Researcher: The target is the wound-induced proteinase inhibitor 1 like protein from Actinidia.

Target sequence: MEAVKNFGCLPCDCSGNSCGKDPSFQGIKLEWPELVGAKQSYATAVIEKENPLVTVIPLPEGAVGLTDLCCNRVYLFVTKLGGVVIQVPRVG

Starting nanobody, numbered sequentially: EVQLVESGGGLVQAGGSLRLSCVASGINIGNDAMAWYRQPPGNERDWVATIVKRFKVYADSVKGRFTVSRDNAKNTLYLQMNSLEPEDTATYYCWDDDNEIWGQGTLVTVSS

Predicted structure:
């Protein structure tokens, strides 16, 4: 296998728990409703521990993420960088 | 001591280009979540771009004109700014989210 796995977006057709029907995600956590209101650094650590396939991308309130869906990405919307989580983080 | 130092700012005509650098010392920026912000005169800091590993996300106002990148061998974050407009005038800051530190800023002035 070629070492190109740390490229950007790995495209997928799903987000959050809708990916749970894909066999490649069986047993893999895909969203974190419990992290709304948590400190950004804590939430990032939890997400990366519980789903080692993803990159967490913090974005401040008002930012708009890309419209594609990526199975190796979790946008973490926060009040400000270094602040608290304001939306359920999910793979997508 | 841990520091981020921005450079590359200056006076440029509208339509011009600048490349900003943010050199880190005392830390290895590696794959850190890092961002560029800018503070227009008399205004609050506005988010410009974020890079985490190879993912890059931009504010709508700069998409297609600005590019964030980094060179780990030089421990440096870059912001390439093309097609500059007077509204891009600001002090630009880099932010390392993993270490929660700001640089001291570099002033960019875009004249019409």
């Amino acid at each position: 296998m070629e070492a190109v796995k740390n490229f950007g977006c790995l495209p997928c057709d799903c987000s959050g728990n809708s990916c749970g029907k894909d066999p490649s995600f069986q047993g893999i956590k895909l969203e974190w409703p419990e992290l709304v209101g948590a400190k950004q650094s804590y939430a990032t650590a939890v997400i990366e521990k519980e789903n080692p396939l993803v990159t967490v991308i913090p974005l401040p309130e008002g930012a708009v993420g890309l419209t594609d869906l990526c199975c190796n990405r979790v946008y973490l919307f926060v009040t400000k960088l270094g602040g608290v989580v304001i939306q359920v983080p999910r793979v997508g | 001591e841990v520091q981020l130092v921005e450079s590359g700012g200056g006076l440029v005509q509208a339509g011009g280009s600048l490349r900003l650098s943010c050199v880190a010392s005392g830390i290895n920026i590696g794959n850190d979540a890092m961002a560029w912000y800018r503070q227009p005169p008399g205004n609050e800091r506005d988010w410009v771009a974020t890079i985490v590993k190879r993912f890059k996300v931009y504010a709508d106002s700069v998409k297609g004109r600005f590019t964030v990148s980094r060179d780990n061998a030089k421990n440096t974050l870059y912001l390439q700014m093309n097609s500059l407009e007077p509204e891009d005038t600001a002090t630009y800051y880099c932010w390392d989210d993993d270490n929660e530190i700001w640089g001291q800023g570099t002033l960019v002035t875009v004249s019409s």

Modeller: All structures and effects here are computed predictions, and real binding may differ.

Researcher: The first candidate is T50L/F55G, in the binder's CDR2. T50 grazes target I57, P58 and L59, while F55 rests on target G8, C9, T55, I57, N72 and R73. True or false: this would boost predicted affinity.

Modeller: False; it is predicted to fall sharply, with no reliable bound structure. Glycine probably leaves a broad patch uncovered, though leucine could also crowd the target's strand. The starting design remains the current lead.

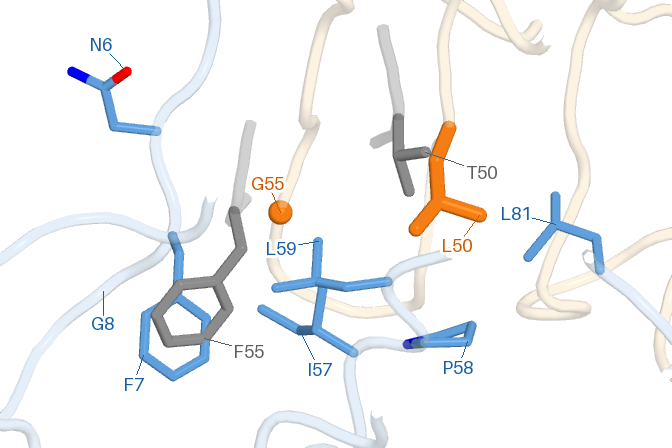
Binder T50L/F55G near target G8, I57, P58 and L59, with old side chains gray, new ones orange and target residues blue. Throughout, dashed lines are the polar contacts of just the one model drawn; the text follows the consensus of the predictions, so the two can differ.

Researcher: Binder V52 lies against target T55 and I57, as F55 does. With V52A/F55W, does the binder become less sticky?

Modeller: No, it is predicted to be stickier, and this becomes the current lead. A52 keeps target I57, and W55 keeps the phenylalanine's partners except G8. Binder D97 gains target P58, while framework Y37 and W95 lose target L81. A smaller residue may make room for the larger ring, but neither substitution is isolated.

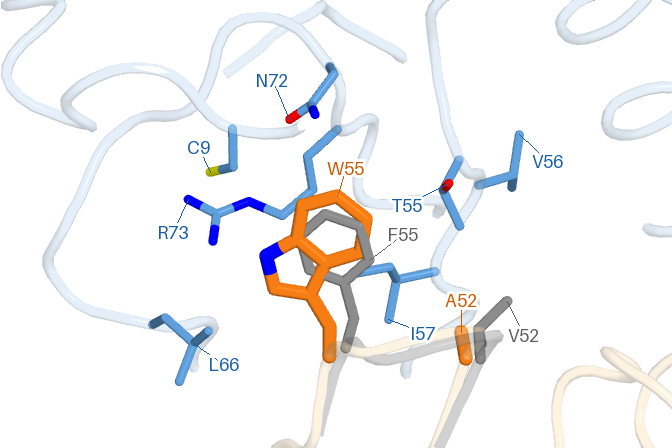
Binder V52A/F55W beside target C9, T55, I57, N72 and R73.

Researcher: W55P/E100K replaces that tryptophan and a CDR3 glutamate that brushes target S41. What does it do to affinity?

Modeller: It greatly reduces predicted affinity, leaving the pose uncertain. Proline likely cannot cover the ring's patch, and lysine may be repelled by target K39, the glutamate's salt-bridge partner in the starting design.

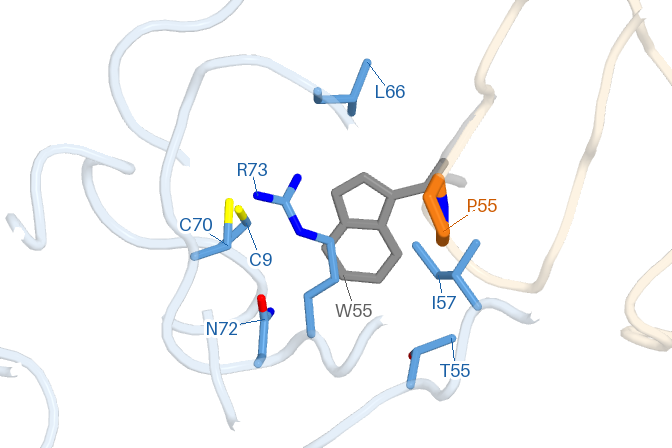
Binder W55P on the earlier pose, near target C9, I57 and R73.

Researcher: Binder A33, in CDR1, and D97, in CDR3, both touch target P58, and D97 hydrogen-bonds to target Q40. True or false: A33F/D97E changes binding very little.

Modeller: False; modelled binding deteriorates badly, with no dependable pose. Phenylalanine may not fit where a methyl meets the proline, and the longer acid could misplace the hydrogen bond.

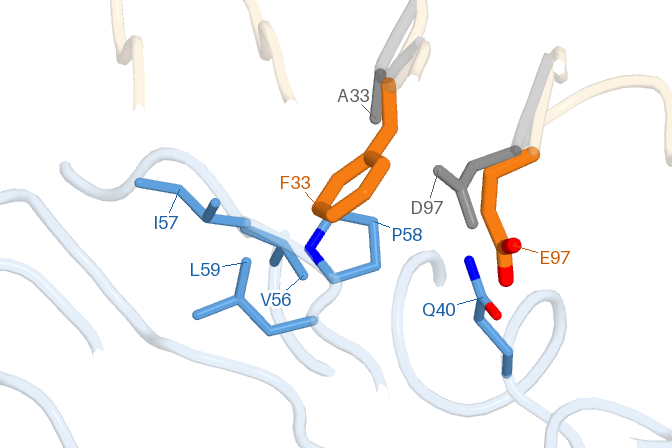
Binder A33F/D97E on the earlier pose, near target Q40 and P58.

Researcher: In CDR2, R54 skims target N72 and V57 sits on target L59. True or false: R54I/V57Q would raise affinity.

Modeller: False; expected affinity drops steeply and the placement is unclear. Polar glutamine plausibly suits the target's leucine less than valine does, although isoleucine may share the blame.

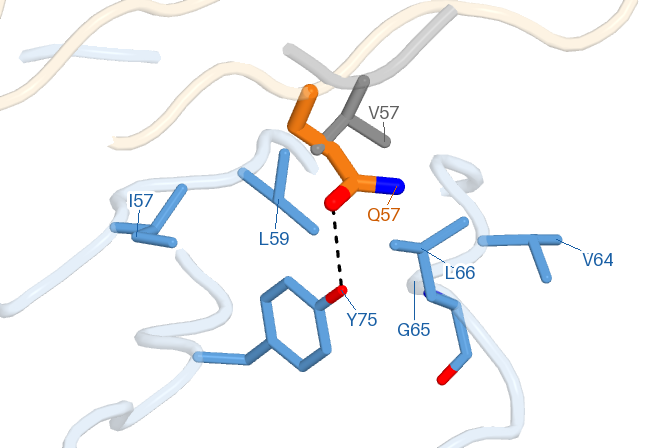
Binder V57Q beside target L59, V64 and L66.

Researcher: Binder A52 and W55 both meet target I57, with the ring also reaching target C9, T55, N72 and R73. Is A52V/W55Y less sticky?

Modeller: Yes, much less in the prediction, which finds no convincing pose. This differs from the starting design by just one hydroxyl, so burying that polar group may be the problem.

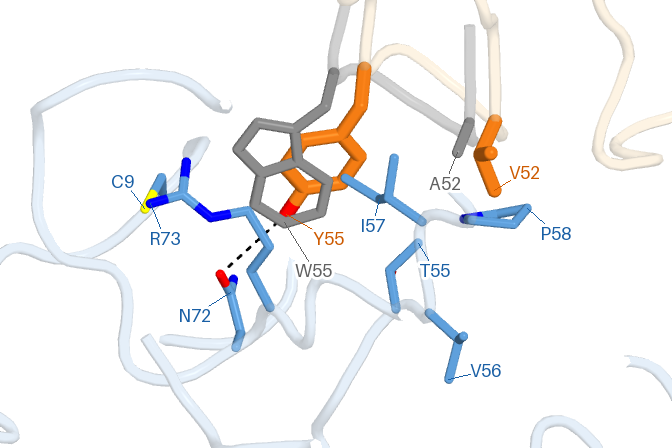
Binder A52V/W55Y beside target T55, I57 and R73.

Researcher: D97N/E100R removes two CDR3 acids, the first touching target Q40 and P58, the second just reaching target S41. How does affinity respond?

Modeller: Predicted affinity is greatly reduced, and no pose is trustworthy. Arginine near target K39 may be unfavorable, and asparagine may bond less well to target Q40 than aspartate does.

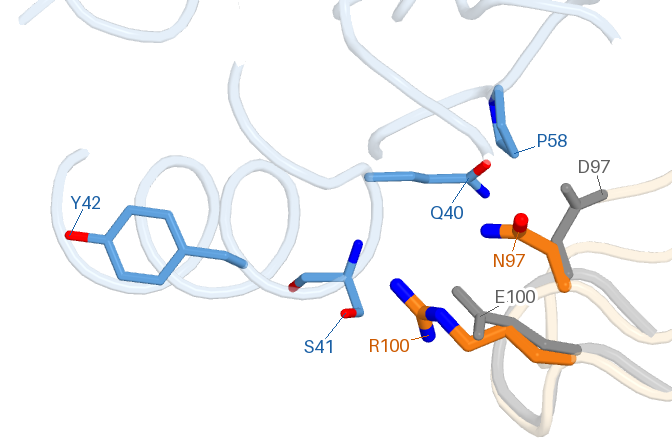
Binder D97N/E100R on the earlier pose, near target Q40, S41 and P58.

Researcher: R54K/W55Q alters the binder's light touch on target N72 and its ring over target C9, T55 and I57. True or false: binding hardly differs from the current lead.

Modeller: False; computed binding is far poorer, without a settled pose. Lysine preserves the charge, so losing the aromatic surface seems the likelier cause.

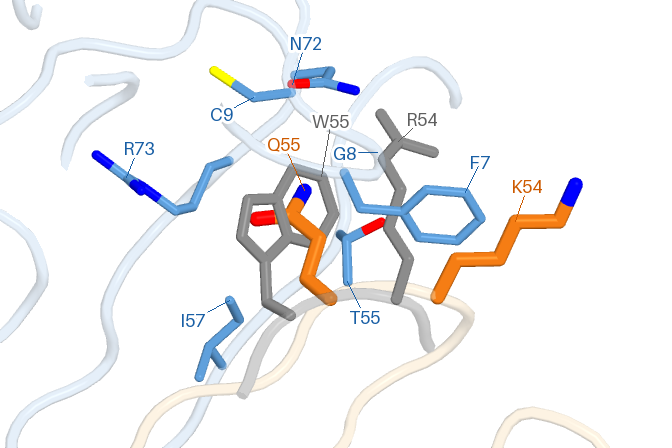
Binder R54K/W55Q near target C9, I57 and N72.

Researcher: Binder D97 still contacts target Q40 and P58, while its neighbor D98 has no lasting partner. True or false: D97W/D98Q would boost affinity.

Modeller: True, predicted affinity goes up, making this the current lead. W97 lies against target Q40, P58 and V78 and hydrogen-bonds to Q40 through the backbone. Q98 only brushes the target's helix at S41 and T44. Binder T50 now hydrogen-bonds to the backbone of target P58, and binder E100 gains a salt bridge to target K39 and a hydrogen bond to Q40. The ring may fill nonpolar space between helix and strands, though removing the charge at binder 98 could also help.

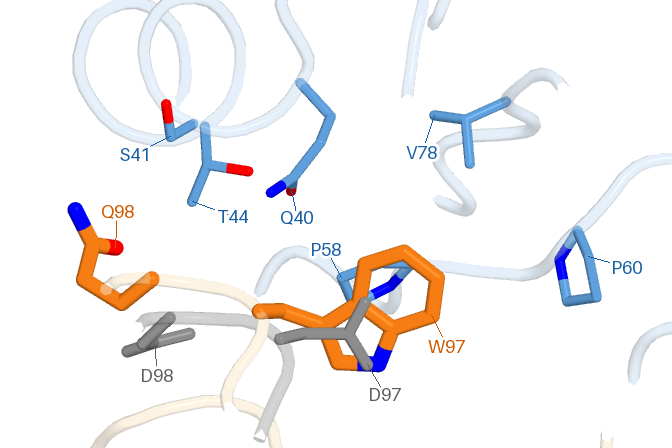
Binder D97W/D98Q beside target Q40, S41, T44, P58 and V78.

Researcher: With A52V/W97N, which changes the binder's contact with target I57 and its ring on target Q40, P58 and V78, is it less sticky?

Modeller: Yes, it is predicted to be far less sticky. V52 adds target T55, and N97 hydrogen-bonds to target Q40, but the ring's packing disappears. Binder T50 and E100 lose their hydrogen bonds, while K53 gains one to target T55, and Y37 and W95 return to target L81. This suggests a shift back toward the starting arrangement, where extra contacts fail to compensate.

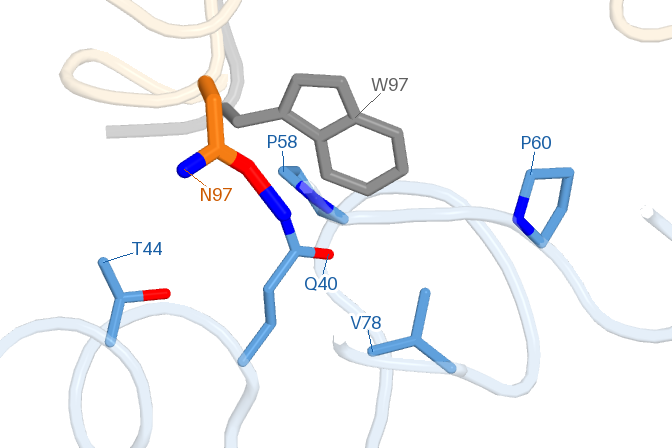
Binder W97N beside target Q40, P58 and V78.

Researcher: In CDR2, K53 leans on target T55, and R54 grazes target P11 and N72. What does K53Q/R54N do to affinity?

Modeller: It lowers modelled affinity a great deal and leaves the pose unresolved. These modest contacts do not explain so large a loss.

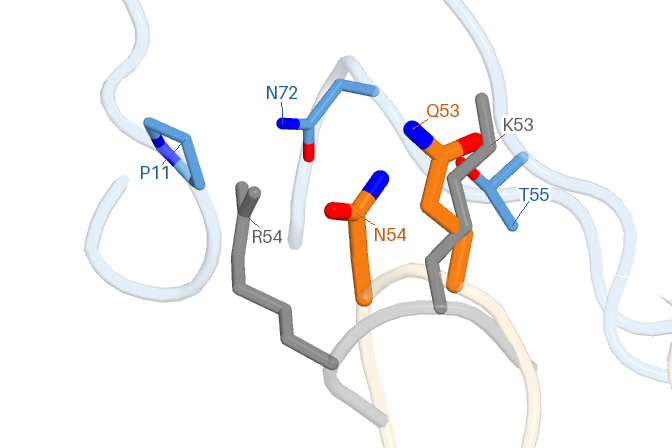
Binder K53Q/R54N on the earlier pose, near target P11, T55 and N72.

Researcher: Binder T50 both touches and hydrogen-bonds to target P58, and binder K56 skims target L66. True or false: T50S/K56D makes little difference.

Modeller: False; predicted binding worsens severely, with no credible pose. Serine keeps the hydroxyl but lacks a methyl that may position it, and aspartate reverses a charge beside a nonpolar residue. Either could matter.

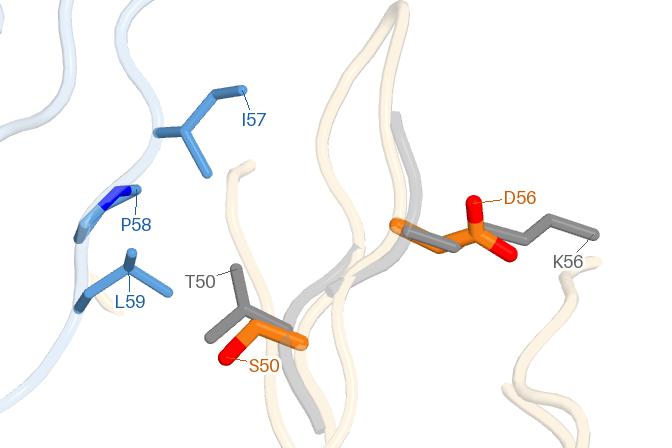
Binder T50S/K56D on the earlier pose, near target I57, P58 and L59.

Researcher: Binder W55 now covers target C12, T55, I57, L66 and R73, and binder W97 covers target Q40, P58 and V78. True or false: W55N/W97D would improve affinity.

Modeller: False; expected affinity plunges and no clear complex emerges. Small polar side chains presumably cannot replace the surface that two large rings bury.

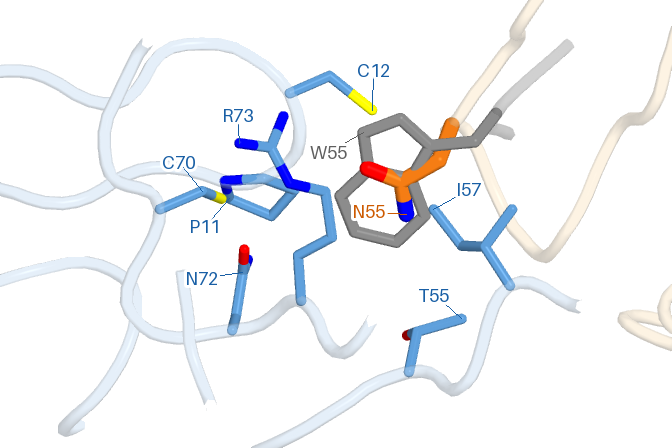
Binder W55N beside target C12, T55, I57 and R73.

Researcher: K53G/R54Y replaces the binder's lysine on target T55 and its arginine at the edge of target P11 and N72. Does it become less sticky?

Modeller: No, the prediction is stickier, and it becomes the current lead. G53 lightly touches target N6 and T55, and Y54 rests on target G8. Glycine may let CDR2 turn so that the flat ring meets the target's exposed loop backbone, but the credit belongs to the pair.

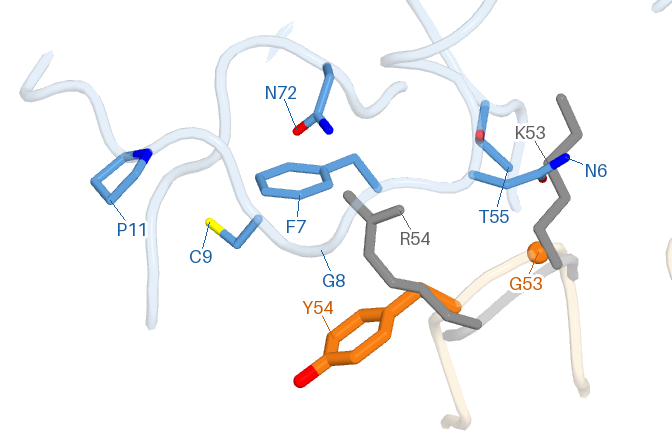
Binder K53G/R54Y beside target N6, G8 and T55.

Researcher: Binder A52 meets target I57, and binder E100 pairs with target K39 and Q40. What is the effect of A52I/E100L?

Modeller: A large fall in predicted affinity, with an uncertain pose. Leucine can form neither the salt bridge nor the hydrogen bond, and isoleucine may crowd the space beside binder W55.

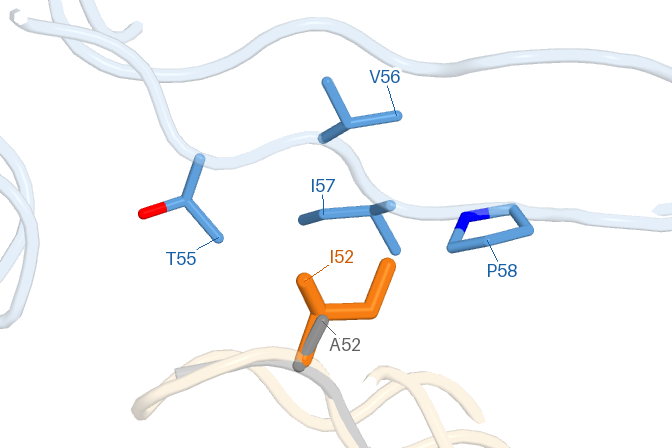
Binder A52I on the earlier pose, near target T55, I57 and P58.

Researcher: Binder G53 is just in reach of target N6 and T55, and binder V57 nestles against target L59 and L66. True or false: G53S/V57Y barely changes binding.

Modeller: False; computed binding deteriorates greatly, and the placement is unreliable. Tyrosine may be too bulky for the two leucines, and serine may restrict the turn.

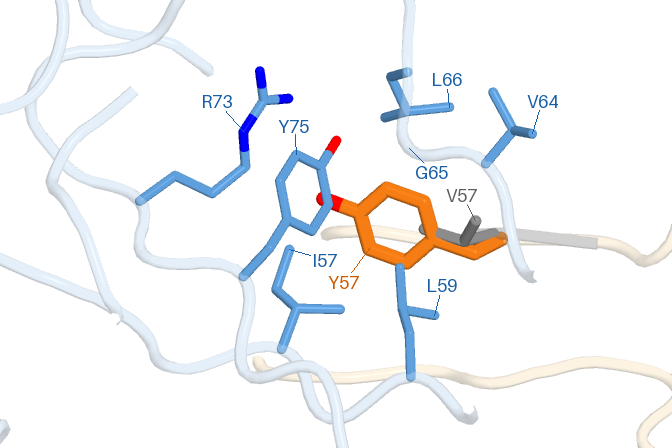
Binder V57Y on the earlier pose, near target L59, V64 and L66.

Researcher: G53V/Y54F changes that same glycine and the binder's ring on target G8. True or false: this would boost affinity.

Modeller: False; predicted affinity goes far down, with no firm pose. Branched valine may strain the turn, though the missing tyrosine hydroxyl could also count.

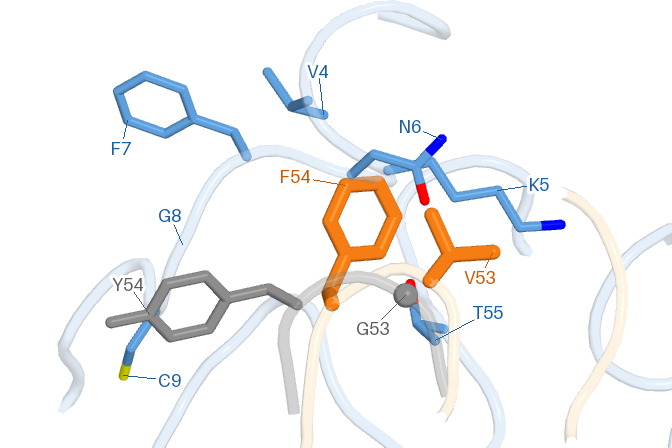
Binder G53V/Y54F on the earlier pose, near target N6, G8 and T55.

Researcher: Which design comes out best?

Modeller: The one carrying V52A/K53G/R54Y/F55W/D97W/D98Q. It is predicted to bind far better than the start, and its interface is modelled with confidence.

Its sequence is: EVQLVESGGGLVQAGGSLRLSCVASGINIGNDAMAWYRQPPGNERDWVATIAGYWKVYADSVKGRFTVSRDNAKNTLYLQMNSLEPEDTATYYCWDWQNEIWGQGTLVTVSS

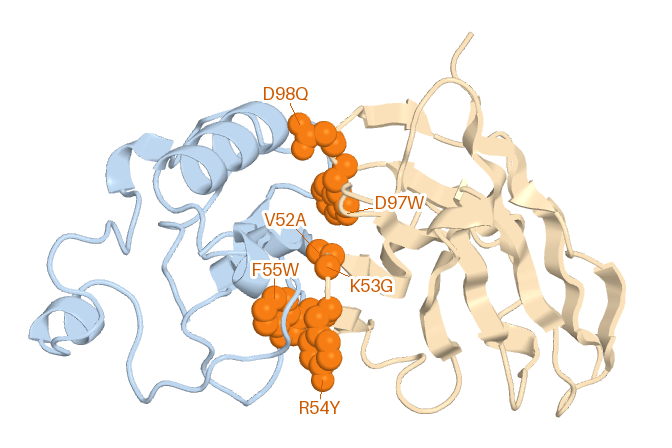
The whole final complex, with the target pale blue, the binder pale orange and side chains that differ from the start as orange spheres.

Researcher: What does this target want from a binder?

Modeller: The predictions favor two large aromatic anchors around the target's strand from T55 to P60. Binder W55 covers target G8, C9, T55, I57, L66, C70, N72 and R73, while binder W97 spans target Q40, P58 and V78.

Compact residues suit the strand itself: binder A33 on target P58, T50 hydrogen-bonded to that proline's backbone, A52 on target I57, and V57 on target L59 and L66. Framework W47 adds cover over target L59, P60 and A63. At the edges, the predictions favor binder G53 paired with Y54 over target G8, and an acid at binder 100 facing target K39 and Q40.

They argue against small or polar replacements for either tryptophan, extra bulk at binder 33, 50, 52 or 57, a polar residue at 57, and a positive or nonpolar residue at 100. Since every candidate carries two substitutions, these preferences for individual positions remain inferences.